# Refining a nanobody against a HEPN domain protein

The nanobody studied here covers a helical surface of a HEPN domain protein from Desulfurococcaceae, where exposed leucines form a hydrophobic patch beside charged and polar side chains. Every structure and every change in binding described here is a computational prediction, not a measurement.

Target sequence: MSMEYVDLLRSRAKRYLESALNNLLSNRFDVAIVEAEIASQLALKALIAKIGFEPPRTHMVRQLFSFIIDNRLLPENMLNIIRNYVKKNREKLIILERARIVGQYGASDVDRDEAEIAVNTAREVLGVVEKLWEMVV

Starting nanobody: QVQLQESGGGLVQAGGSLRLSCVASGRIYSTDLMVWFRQAPGKERKFVAAIVDWFSFSAESVKGRFTISRDNAKNTVHLQMNSLKPEDTAVYYCHSLDWKSSRKYWGKGTQVTVSS

Computed backbone of the complex, before any changes:
Amino acid sequence: MSMEYVDLLRSRAKRYLESALNNLLSNRFDVAIVEAEIASQLALKALIAKIGFEPPRTHMVRQLFSFIIDNRLLPENMLNIIRNYVKKNREKLIILERARIVGQYGASDVDRDEAEIAVNTAREVLGVVEKLWEMVV
Amino acid sequence: QVQLQESGGGLVQAGGSLRLSCVASGRIYSTDLMVWFRQAPGKERKFVAAIVDWFSFSAESVKGRFTISRDNAKNTVHLQMNSLKPEDTAVYYCHSLDWKSSRKYWGKGTQVTVSS
């Protein structure tokens, strides 16, 4: 996987988060949560690719984190950053993983609180990725 | 508890510039979502620009003309407004969202009036 494509995935993840924030601030909560989910998975796939591995085909954010941890793709101090984040935020990550389906096909409107949780969780996931990005050679 | 205080509003000719400031009296973090909204008389309050973490963005109606920035050392957020138009006339509000506590704060607003 080329560094050009890795940088493209990273850039797309950031653009999706920006769009999610814009939609949150514009009260388009269903669109915001879909874009939050997309931003999060792209960011993790970009990190896996930067490390030098083919990203797994899953879209599940916790499975992407587990791929990094279980295969020990990073030094132990970096893996601990991921483990601590996932442990503390399991329920928010489940909400985020479901957000694409809920926002596209859910029977009820998405409210502001749901959208704030999903978008903030995406922001945190991209923050973890950015922190590790600076540490990976 | 956070108190937000806007300043820098006033009367300006169309095509002119203004720089708004929002000073927080309490702790704000770079991870907080800081937003400028505006409200024209009889209209809804509308999003103008936002900054969080490593990026910022503006509403389509002001893109390329307005730029948000943050000075973390001074607990201050700025809105640089260039190429002002009469339709930019509004009260401008600073807003913060603390994601951790879900606390939200609003300033009292600063009036911007753009004359033709």

Numbering runs sequentially along each chain and follows no antibody scheme. At the outset, the binder's L33, V35 and F47 gather around target L25. In CDR2, W54, F55 and F57 lie against the helices, while D53 pairs with target R123. In CDR3, W99 spans leucines and polar residues, while L97 and K104 meet target E116.

Each step mutates the current lead, initially this starting design, and only improvements are carried forward.

## CDR3 beside target E116

In the variant with L97K and S102N, predicted binding is far weaker than in the current lead. Binder L97 rests against target E116, and lysine replaces that packing with a salt bridge. Binder position 102, previously without a stable contact, now grazes the same glutamate. A new charge pair may not repay the cost of shedding water, although neither mutation is tested alone.

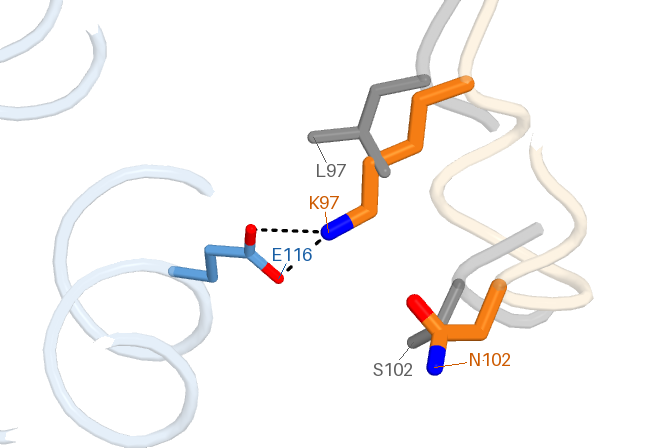
L97K and S102N near target E116, with old side chains in gray, new ones in orange and target residues in blue. These views use one predicted model apiece and draw its polar contacts as dashes; the text goes by what most predictions agree on, which may be fewer bonds.

## CDR2 and the leucine patch

Once A50N is introduced, the nanobody is predicted to become a much weaker binder. The small CDR2 alanine only brushes target L25, and the variant cannot be placed reliably on the target. A larger, polar amide probably fits poorly so near the leucine patch.

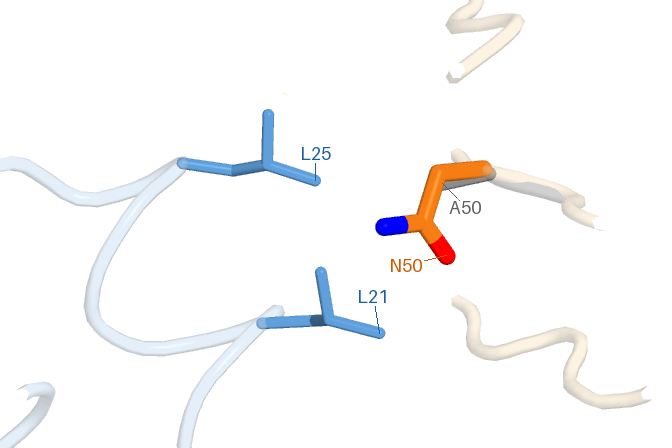
A50N overlaid on the earlier design's pose, beside target L21 and L25.

Mutating D53I and F55K together greatly diminishes computed binding. In the lead, binder D53 forms a salt bridge with target R123, and binder F55 covers target L17, E18 and L21. The variant has no dependable binding geometry. Removing the charge partner or bringing lysine to the leucines could each be responsible.

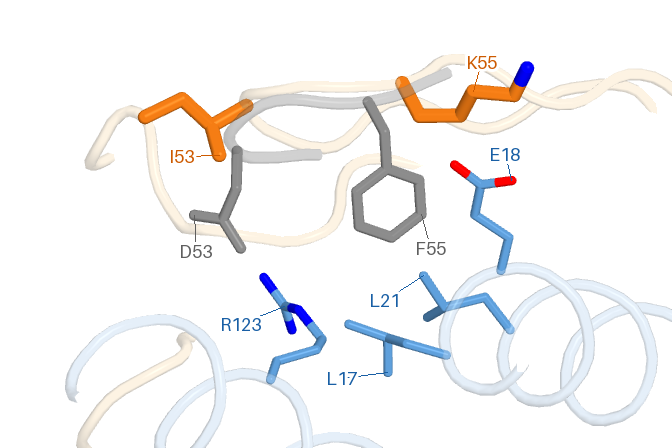
D53I and F55K with target L17, E18, L21 and R123.

## CDR1, CDR3 and their surroundings

With L33V and W99I, the modelled association is far weaker than in the current lead. Binder L33, in CDR1, touches target L25, while binder W99 reaches target L21, L24, E116, N120 and R123. Both replacements are smaller and branch near the backbone, so they may fill this space poorly, but the variant's own contacts are uncertain.

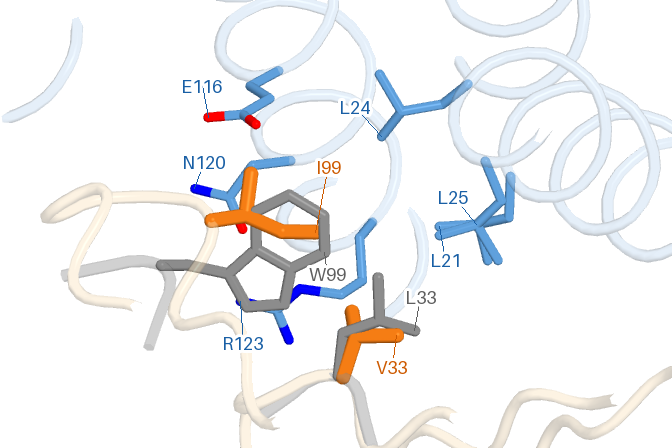
L33V and W99I overlaid on the earlier design's pose, with target L21, L24, L25, E116, N120 and R123.

After R103V, the nanobody is expected to bind about as tightly as before. Neither arginine nor valine makes a lasting target contact from this CDR3 position, which may explain the tolerance. The mutation is not kept.

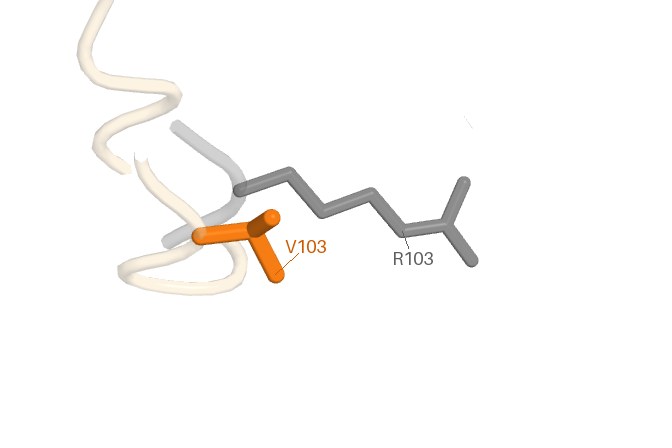
R103V, with no target residue close enough to be drawn.

The double mutant L33F and W99E shows sharply diminished predicted binding, and no trustworthy placement emerges. Phenylalanine may crowd target L25, where leucine fits. Glutamate replaces the broad tryptophan ring with a negative charge that would face target L21, L24 and the like-charged E116. Either could be costly.

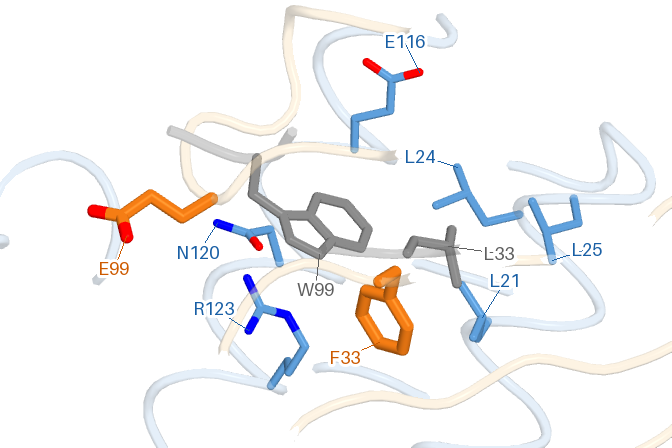
L33F and W99E with target L21, L24, L25, E116, N120 and R123.

In the W99N variant, computed binding is far weaker than in the current lead. This single mutation is enough to leave the complex poorly defined. A short, polar asparagine presumably cannot replace the hydrophobic cover that tryptophan gives target L21 and L24.

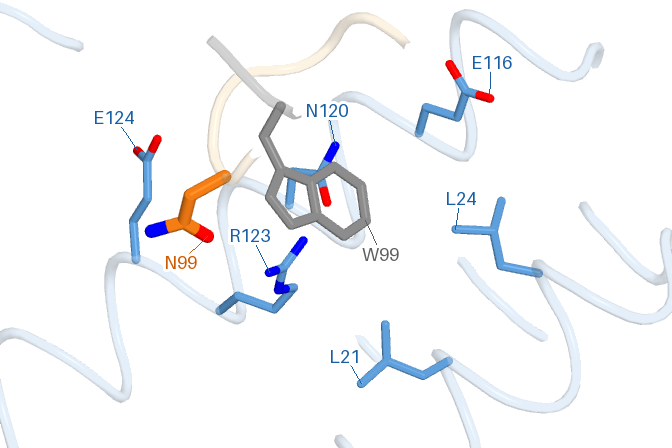
W99N with target L21, L24, E116, N120, R123 and E124.

Once L33T is introduced, the nanobody is modelled as a much weaker binder. The original leucine lies against target L25, whereas the threonine variant finds no convincing position. Threonine is shorter and carries a hydroxyl, which suggests that this site needs reach, nonpolar character or both.

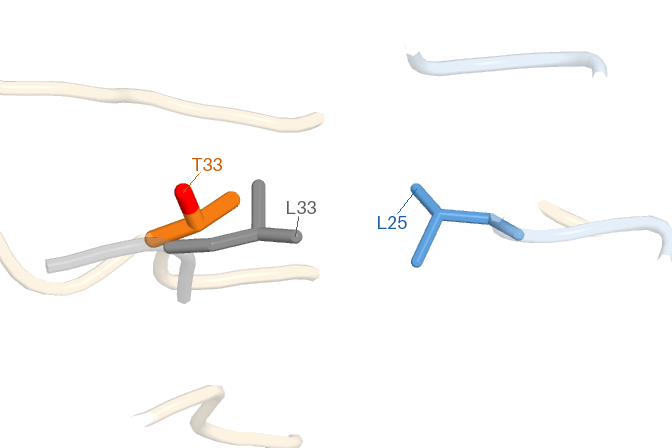
L33T beside target L25.

Combining L33T with D53N greatly diminishes expected binding, again leaving the pose unresolved. Besides altering the contact with target L25, this step removes the charge that pairs with target R123. Because L33T is already very damaging alone, the result says little about D53N.

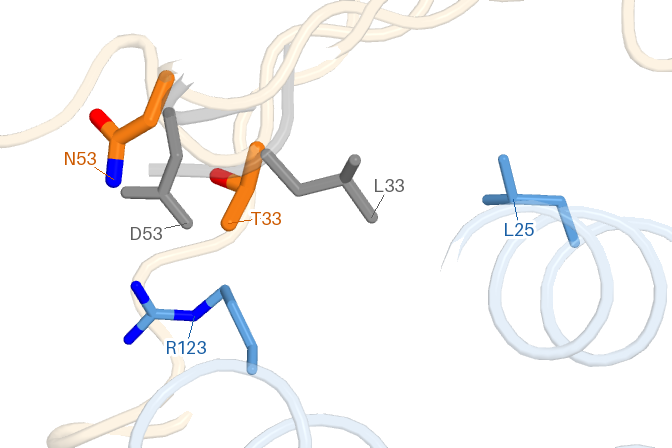
L33T and D53N overlaid on the earlier design's pose, with target L25 and R123.

## CDR2 near target L126 and E130

In the W54I variant, predicted binding is stronger than in the current lead, and the mutation is carried forward. Tryptophan lies across target L126, G127 and E130, while isoleucine keeps only E130. Its neighbors adjust: binder F55 trades target E18 for R123 and L126, and target R123 meets binder T31 instead of W99. The smaller side chain may help by letting F55 settle against this helix.

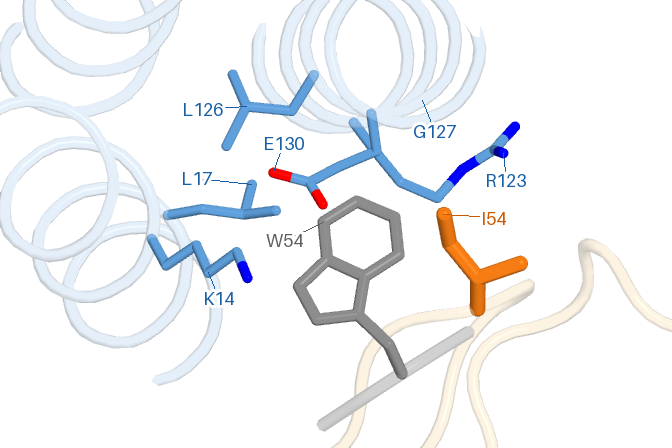
W54I with target K14, L17, R123, L126, G127 and E130.

## The surface around target N120 and R123

Once W99L is added, the nanobody is predicted to become a weaker binder. In the new lead, W99 contacts target L21, L24 and E116, and both touches and hydrogen bonds to target N120. Leucine retains only the packing against E116 and N120, apparently falling short of the target leucines. Binder L97 also loses its packing against target E116, and the lead stays unchanged.

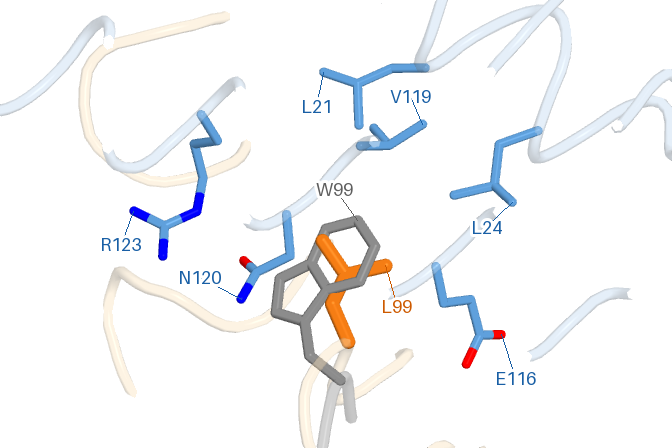
W99L with target L21, L24, E116, V119, N120 and R123.

Mutating T31D and W99M together enhances computed binding, and this variant becomes the current lead. Methionine loses the hydrogen bond but still touches target L21, L24, E116 and N120, and adds V119. Its flexible, unbranched chain plausibly reaches where leucine cannot.

In CDR1, D31 only skims target R123, against which threonine had packed, and forms no salt bridge. Binder S102 gains a hydrogen bond to target D113, while target E116 loses its packing with binder L97 and its salt bridge with binder K104. Neither mutation can take sole credit.

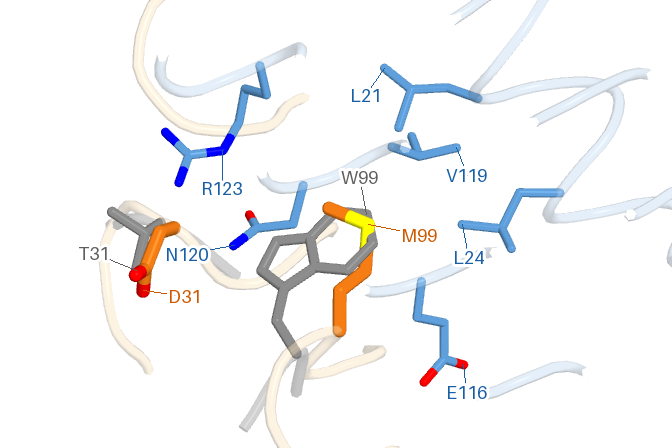
T31D and W99M with target L21, L24, E116, V119, N120 and R123.

## Along the helix from target E116 to E130

In the variant with F55L and L97M, modelled binding is far weaker than in the current lead, so both are discarded. Binder F55 by now spans target L17, R123, L126, G127 and E130, of which leucine keeps only L17. Binder position 97 makes only glancing contact before and after.

Binder L33 and I54 also lose their packing. Gains elsewhere, including a restored salt bridge from binder K104 to target E116, do not appear to compensate. The missing aromatic ring is the likelier cause, though it is not isolated.

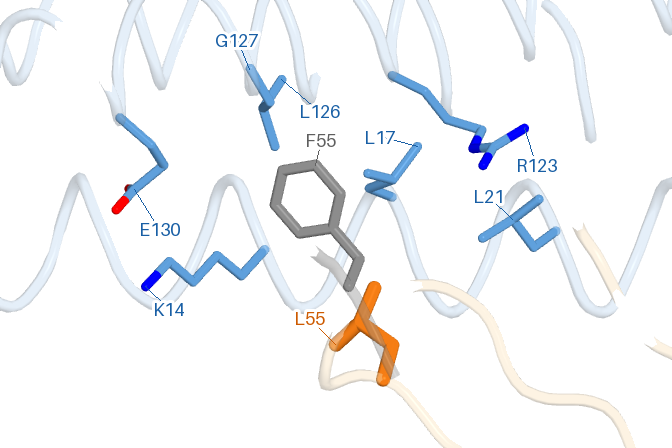
F55L with target K14, L17, L21, R123, L126, G127 and E130.

Once I54W restores the original tryptophan, the nanobody is expected to bind more weakly. The ring takes up target L126 and G127 in place of isoleucine's contact with E130. Binder F55 gives up target R123, L126 and G127 for E18 and L21. This supports the idea that the two aromatics compete for one surface, and I54 stays.

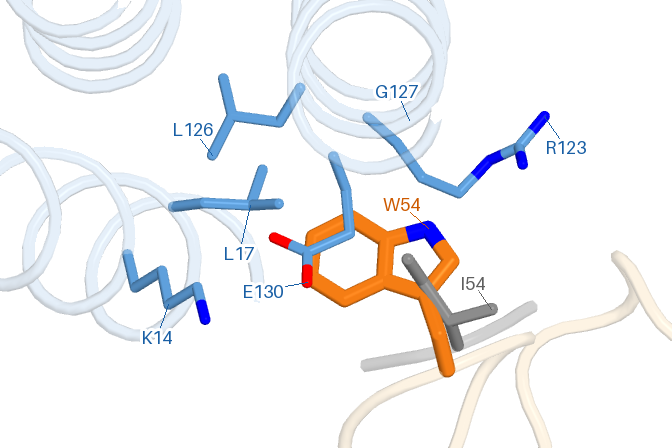
I54W with target K14, L17, R123, L126, G127 and E130.

The D31Y mutant has diminished predicted binding and is not kept. Tyrosine, like aspartate, only grazes target R123, and binder M99 loses target V119. Losing a negative charge near the arginine may matter, but the contacts do not clearly explain the result.

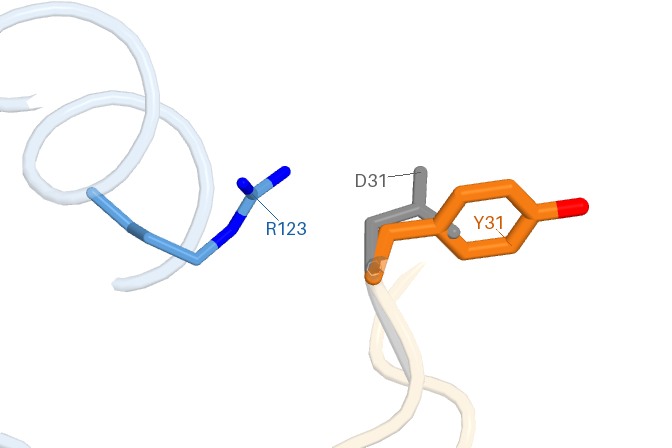
D31Y beside target R123.

## The interface as a whole

The best design carries T31D, W54I and W99M. Its interface is modelled with confidence, and it is predicted to bind better than the starting nanobody.

Final sequence: QVQLQESGGGLVQAGGSLRLSCVASGRIYSDDLMVWFRQAPGKERKFVAAIVDIFSFSAESVKGRFTISRDNAKNTVHLQMNSLKPEDTAVYYCHSLDMKSSRKYWGKGTQVTVSS

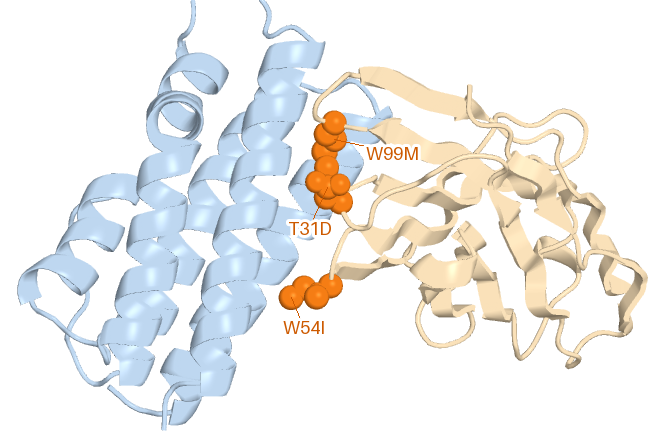
The final complex, with the target in pale blue, the binder in pale orange and the side chains changed by T31D, W54I and W99M as orange spheres.

The predictions favor well-fitted hydrophobic side chains over the target's leucines. Binder position 33 suits leucine against target L21 and L25, supported by binder V35, F47 and F57. Position 99 suits a long, largely nonpolar side chain that stretches from target L21 and L24 to N120, as methionine and tryptophan do. Position 55 appears to need its aromatic ring, and fares better beside isoleucine than tryptophan at 54.

Among polar contacts, the favored design keeps the salt bridge from binder D53 to target R123, with binder D31 nearby, and hydrogen bonds from binder S102 to target D113 and E116. The predictions argue against polar or charged substitutions facing the leucine patch, short side chains at binder positions 33 and 99, and giving up hydrophobic packing for an extra salt bridge.